User: The target is a glycolipid-binding domain-containing protein from Idiomarinaceae, possibly just one domain of it. Where does this nanobody sit on it?

Target: MNFIAEARWRSKELNSTENCQLIRQQNQWLLRGDVTIVESSKSVQWVYQIVCSNSWHTQEVRLQQSTMFPITFSRTNDGKWYKNRVYLPYLDGAHDIDLGFTPATNTLPIRRQQPKINDTMVCHAAWLRENDCSILPVEQYYTRLGDNLYEYHNPTSGFRTQLEVDKHGLVKDYGDIWFSE

Starting nanobody: QVQLQESGGGLEQAGDSLRLSCAASGLTISTFRIGWFRQAPGKEREFVAYIRASESSTYYTNSVKGRFTISRDNAKNTVYLQMNSLKPEDTAVYYCARFLHFDHAYDVEDAQYWGQGTQVTVSS

In silico complex, binder last:
Amino acid sequence: MNFIAEARWRSKELNSTENCQLIRQQNQWLLRGDVTIVESSKSVQWVYQIVCSNSWHTQEVRLQQSTMFPITFSRTNDGKWYKNRVYLPYLDGAHDIDLGFTPATNTLPIRRQQPKINDTMVCHAAWLRENDCSILPVEQYYTRLGDNLYEYHNPTSGFRTQLEVDKHGLVKDYGDIWFSE
Amino acid sequence: QVQLQESGGGLEQAGDSLRLSCAASGLTISTFRIGWFRQAPGKEREFVAYIRASESSTYYTNSVKGRFTISRDNAKNTVYLQMNSLKPEDTAVYYCARFLHFDHAYDVEDAQYWGQGTQVTVSS
């Protein structure tokens, strides 16, 4: 149970503020975060905990939106995904959770794949659609441009941006979407 | 109460231009992703274009790239779709909506605060 690092993020694009902690726990990496999103006349809070193996394979994701019932996603060693213990066969082969409302999950493929500078890695992610908490397969590309700099590209949406990370793979800047405080 | 209201639709000839407006109330367009879907008769509603909240980045479906331009006027709290070189296949009801995510804008489940729609008809 060793605290490793903390990140504080703000997003004007999502109108959010976040605290995230990276924790080392025996044979696991743990990301825990608390996100507040303000939109129109409402405030929404997300609390998440992501458990990864030593090699940064996603094992369990717990999340809760405001006062709603918590949701657990899990991934077995053979790559099968479950939502609240219900098998989701259309996610077979996805490796990393992508929560969408936080840059914390961008750390997962970066740490898991450890690309060399100028390599492009393909990431098969399980992406959370936050409006109904459904989870969908997406294909994403990361090109390492420098020691701490990556280009992110989703060819399905056409979205492309750069992100800078710290020595732990935690985002410092993510395009014009997220900024460190 | 958030409302998005489309206007500017009409009957046009192929090759003509038309500008649609999406006026917003109850939200500030400079802080939200706003854009357009369209629905042709007998078809599902499909993504057309959107503009991001924090900068002028724009995204278009392939069939309208180079012909349509999305823009916004923050002072009027209004998003525009300039449609040039209209084709009969552009005939549809055009809907304005708020897009929930910056990276996944193609699915109707990823949008909310739908307007009532404005009809665009393009004759050959």

Advisor: It covers strands and neighboring loops, where aromatic side chains lie among polar and charged ones. Every structure and binding outcome here comes from computation, and none is measured. Numbering is sequential along each chain, without an antibody scheme. Each mutant is built on and compared with the reference, the best design so far.

User: What do E109D and Q112R in CDR3 do?

Advisor: They are expected to hurt. Binder E109 has a backbone hydrogen bond to target N131, while Q112 has no steady contact. The mutant's pose is uncertain, so contacts cannot explain the drop.

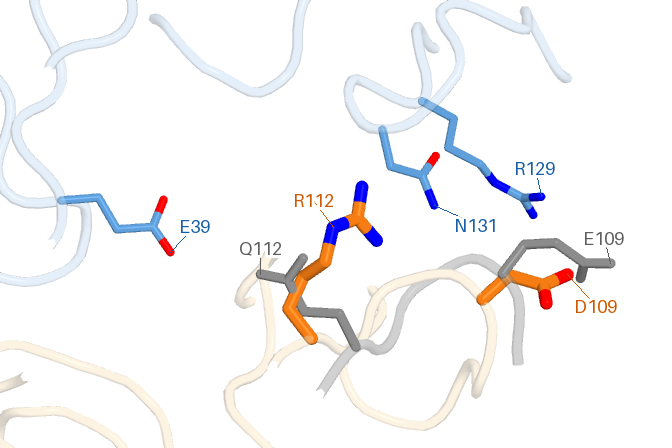
E109D and Q112R near target E39, R129 and N131, with old side chains gray, new ones orange and target residues blue. Only one of the repeated predictions is pictured each time, with dashes for its possible hydrogen bonds; the description keeps to bonds found in a majority of the models.

User: How about T31S in CDR1, with F102P and H104F in CDR3?

Advisor: This mutant scores far below the reference and has no reliable pose. Originally, T31 grazes target E13, F102 nestles against target L14, F159, Y174, I177 and W178, and H104 touches target W127 and hydrogen-bonds to N154.

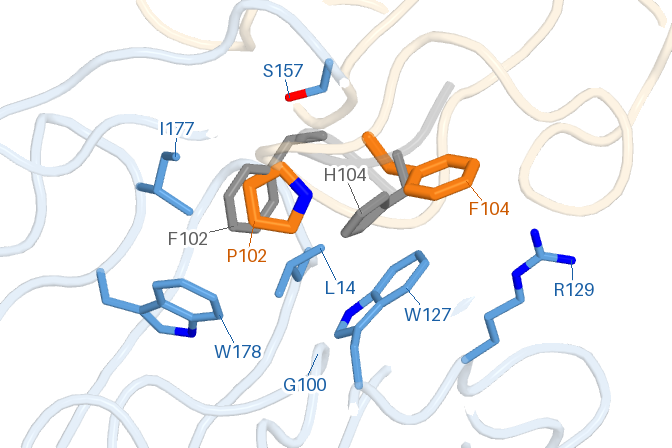
F102P and H104F near target L14, W127, I177 and W178.

User: And R33L in CDR1 with H104F?

Advisor: Binding is predicted to be weaker. Leucine cannot make R33's salt bridge to target E13, nor phenylalanine H104's hydrogen bond, but without a trustworthy pose neither loss can be blamed.

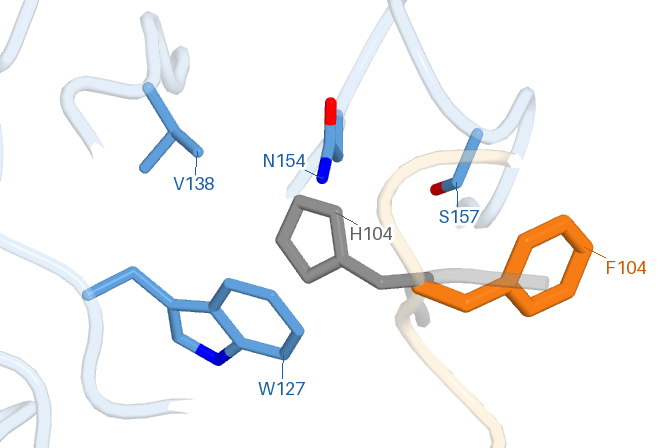
H104F near target W127, V138 and N154.

User: What about just F102P and H104F?

Advisor: The predicted effect is strongly negative, again with an unresolved pose. The drop therefore does not require T31S, though the shares of these two edits remain unknown.

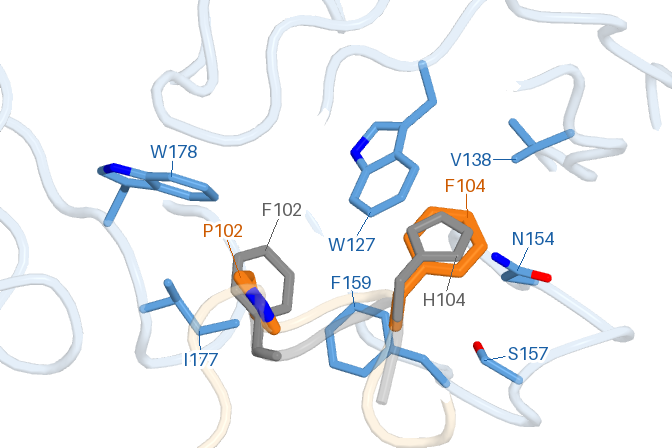
F102P and H104F near target W127, N154, F159 and I177.

User: Suppose we make R33W, plus D103W in CDR3?

Advisor: That is expected to hurt badly, and the pose is doubtful. Besides R33's salt bridge, it removes the aspartate that hydrogen-bonds to target Y152, N154 and S157. A bulky indole probably suits that polar cluster poorly.

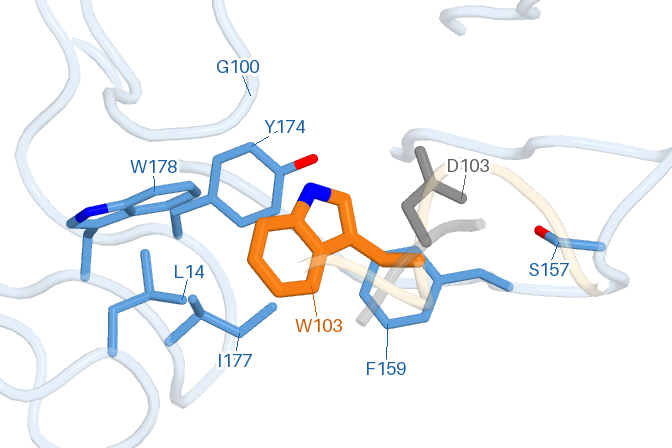
D103W near target S157, F159, Y174 and W178.

User: What happens with R98F and Y106R in CDR3?

Advisor: The mutant is predicted to bind much more weakly. R98 pairs with target E39, and Y106 lies against target S157, hydrogen-bonding to its backbone. Losing the charge pair may matter, but no dependable pose shows this.

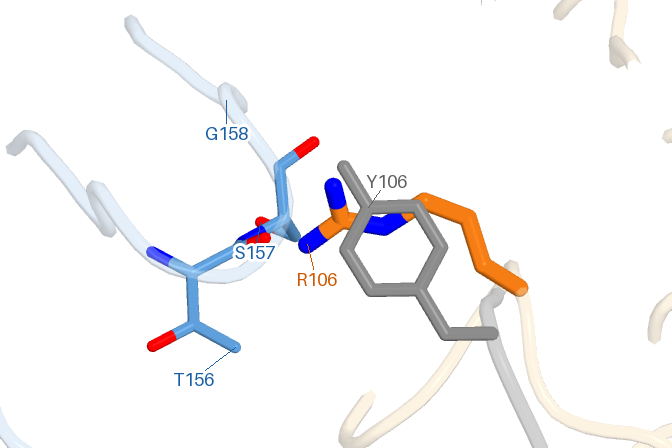
Y106R, overlaid on the reference pose, near target T156, S157 and G158.

User: And L100D, F102L and E109K, all in CDR3?

Advisor: They score far below the reference, with no settled pose. L100 ordinarily rests against target N131. The edits put a charge there, shrink F102's hydrophobic surface and reverse E109's charge, and their effects cannot be separated.

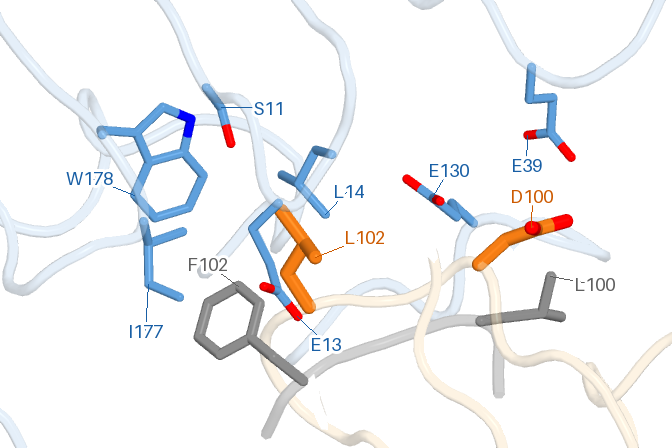
F102L and L100D, overlaid on the reference pose, near target E13, L14, E130 and W178.

User: How does R33P fare with E55G in CDR2?

Advisor: The predicted effect is negative. Glycine removes a like charge beside target D176, while proline gives up R33's bonds to target E13 and restricts the backbone. With the pose uncertain, the cause stays open.

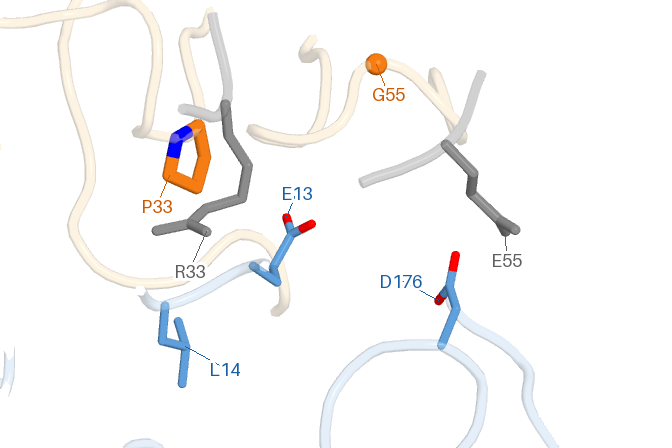
R33P and E55G near target E13, L14 and D176.

User: What about A53D and Y59S in CDR2?

Advisor: These are expected to hurt. A53 sits against target E13 and hydrogen-bonds to it through the backbone, while Y59 only brushes target S157 to F159. Aspartate might repel E13, though the pose is too uncertain to tell.

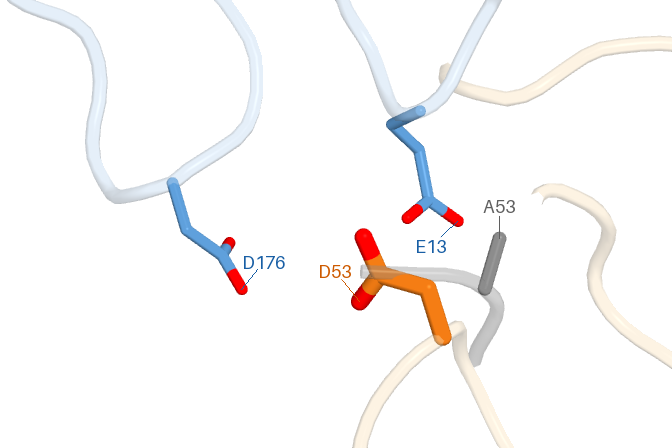
A53D, overlaid on the reference pose, near target E13 and D176.

User: What if F102P is paired with Q112R?

Advisor: This mutant is predicted to bind more tightly and becomes the reference. P102 keeps a smaller hydrophobic footprint, on target F159 and I177. Where Q112 had no steady partner, R112 forms a salt bridge with target E39 and a hydrogen bond with N131.

Binder D110 and A111 gain hydrogen bonds to the target's E130–N131 loop, while R33, L100 and H101 each lose a contact. The new polar bonds plausibly outweigh the losses. Both edits appeared in poorer mutants, so their partners seem to matter.

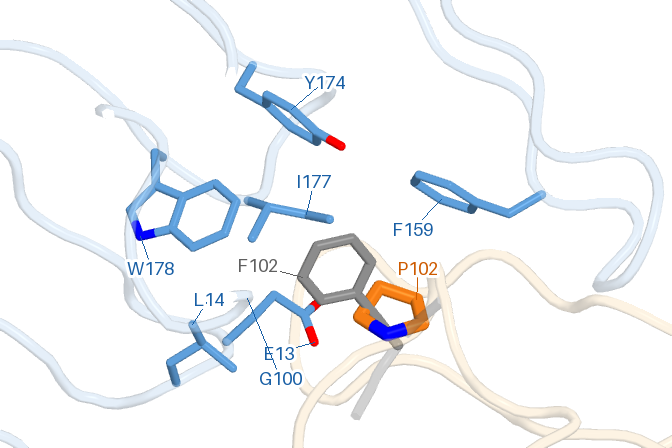
F102P near target L14, F159, I177 and W178.

User: From there, what do F99I and E109D in CDR3 do?

Advisor: They are expected to help, and both carry forward. The shorter D109 keeps its backbone bond to target N131 and adds a salt bridge with target R129, a plausible source of the gain. Position 99 has no steady contact either way. Elsewhere, binder F32 meets target N15, and binder Y113 loses its hydrogen bond to target E39.

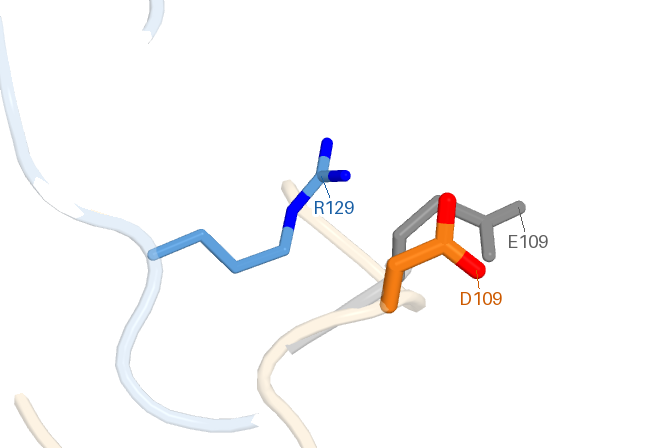
E109D beside target R129.

User: And R33L and H104F, with A111S in CDR3?

Advisor: The mutant scores above the reference and replaces it. L33 still touches target E13, without the salt bridge. F104 stays against target W127, losing histidine's hydrogen bond to it and the contact with V138. S111 keeps the backbone bond to target N131. Binder Y113 regains its bond to target E39, while F32 leaves target N15.

These contacts do not clearly explain the gain. R33L with H104F was expected to hurt the starting design, so the earlier edits or A111S presumably make the difference.

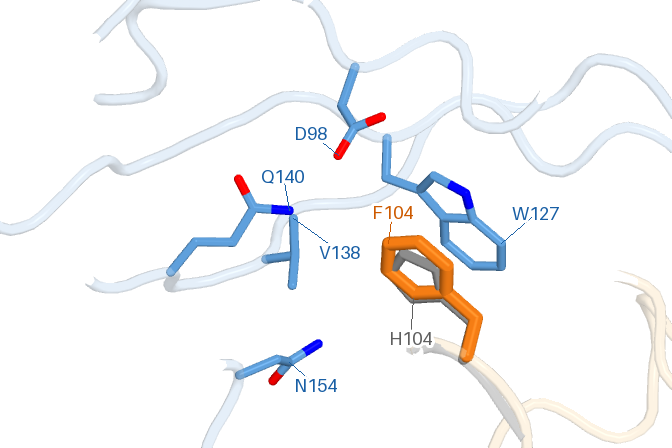
H104F near target W127, V138 and Q140.

User: What about G26S in CDR1 with D110H in CDR3?

Advisor: Weaker binding is predicted. H110 still touches target W127, but loses D110's contact with R129 and its hydrogen bonds to the target backbone at E130 and N131. That probably matters more than position 26 losing its faint touch on target S40.

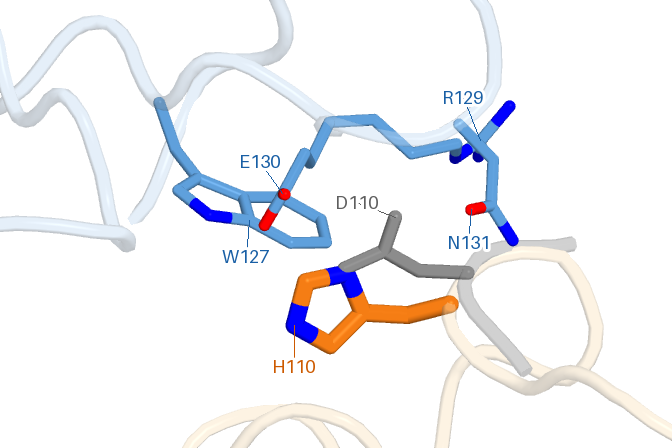
D110H near target W127, R129, E130 and N131.

User: How about I29V in CDR1 with E55G?

Advisor: The predicted effect is about neutral, so the reference stays. Neither position holds a steady contact before or after, and binder F32's renewed contact with target N15 brings no evident benefit.

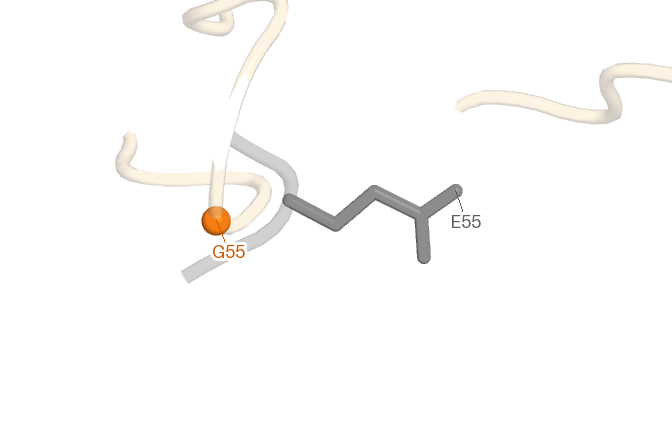
E55G, with the old binder overlaid on the new pose and no target residue close enough to draw.

User: And R98K, S111M and Y113T in CDR3?

Advisor: This mutant scores below the reference. K98 preserves the salt bridge to target E39, but T113 loses tyrosine's packing and hydrogen bond there. M111 only skims target N131, without the backbone bond. Those losses are the likelier causes.

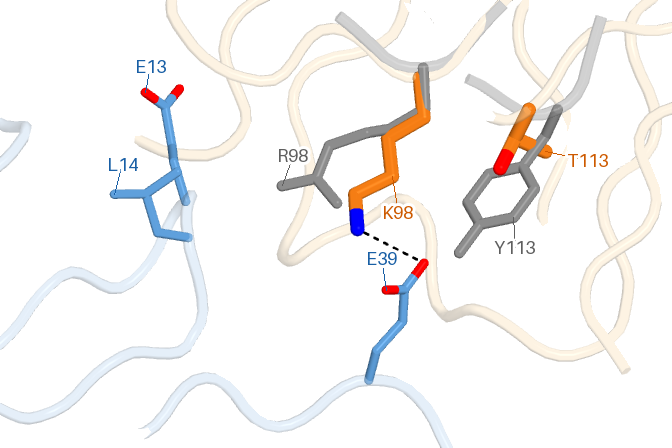
R98K and Y113T near target E13, L14 and E39.

User: What do G26I, D110E and S111G do?

Advisor: They are expected to hurt greatly. E110 keeps the hydrogen bonds to the target backbone, but its longer side chain brings negative charge close to target E130. G111 loses its bond to target N131, I26 has no steady contact, and binder D103 loses a hydrogen bond to target S157. Repulsion and a more flexible loop may both contribute.

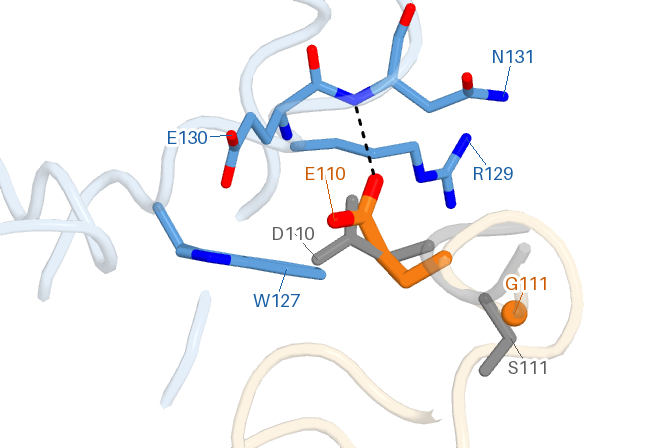
D110E and S111G near target W127, R129, E130 and N131.

User: Which design is best overall, and what does this target want?

Advisor: The best carries R33L, F99I, F102P, H104F, E109D, A111S and Q112R. It is predicted to bind far more tightly than the start, with a confidently modelled interface.

Best design: QVQLQESGGGLEQAGDSLRLSCAASGLTISTFLIGWFRQAPGKEREFVAYIRASESSTYYTNSVKGRFTISRDNAKNTVYLQMNSLKPEDTAVYYCARILHPDFAYDVDDSRYWGQGTQVTVSS

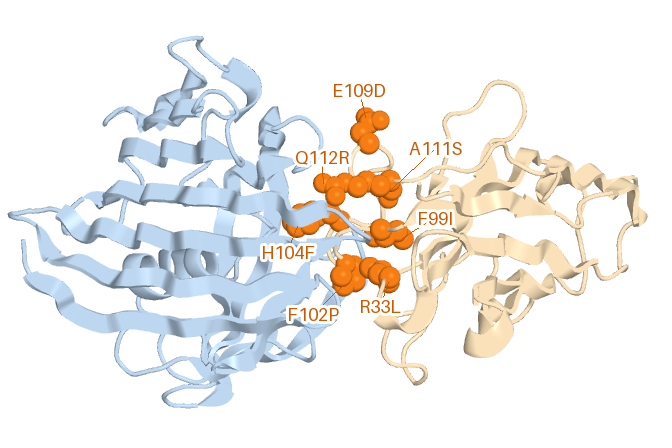
The whole final complex, with the target pale blue, the binder pale orange and side chains that differ from the start as orange spheres.

The predictions favor an interface carried by CDR3. Positive side chains at binder 98 and 112, with tyrosine at 113, engage target E39. Aspartates at 107 and 109 pair with target R129, while D110 and a small alanine or serine at 111 hold the target's E130–N131 loop. Binder D103 hydrogen-bonds to target Y152, N154 and S157. In this setting, proline at 102 suits target F159 and I177, and an aromatic ring at 104 suits W127. In CDR2, R52 pairs with target E13 and D176, and A53 sits against E13.

The predictions disfavor mutants with bulk at 103, no charge at 98, aspartate at 53, histidine or glutamate at 110, methionine or glycine at 111, or threonine at 113. Every edit was made alongside others, so these preferences are inferences, and a side chain that fares poorly in one combination may suit another.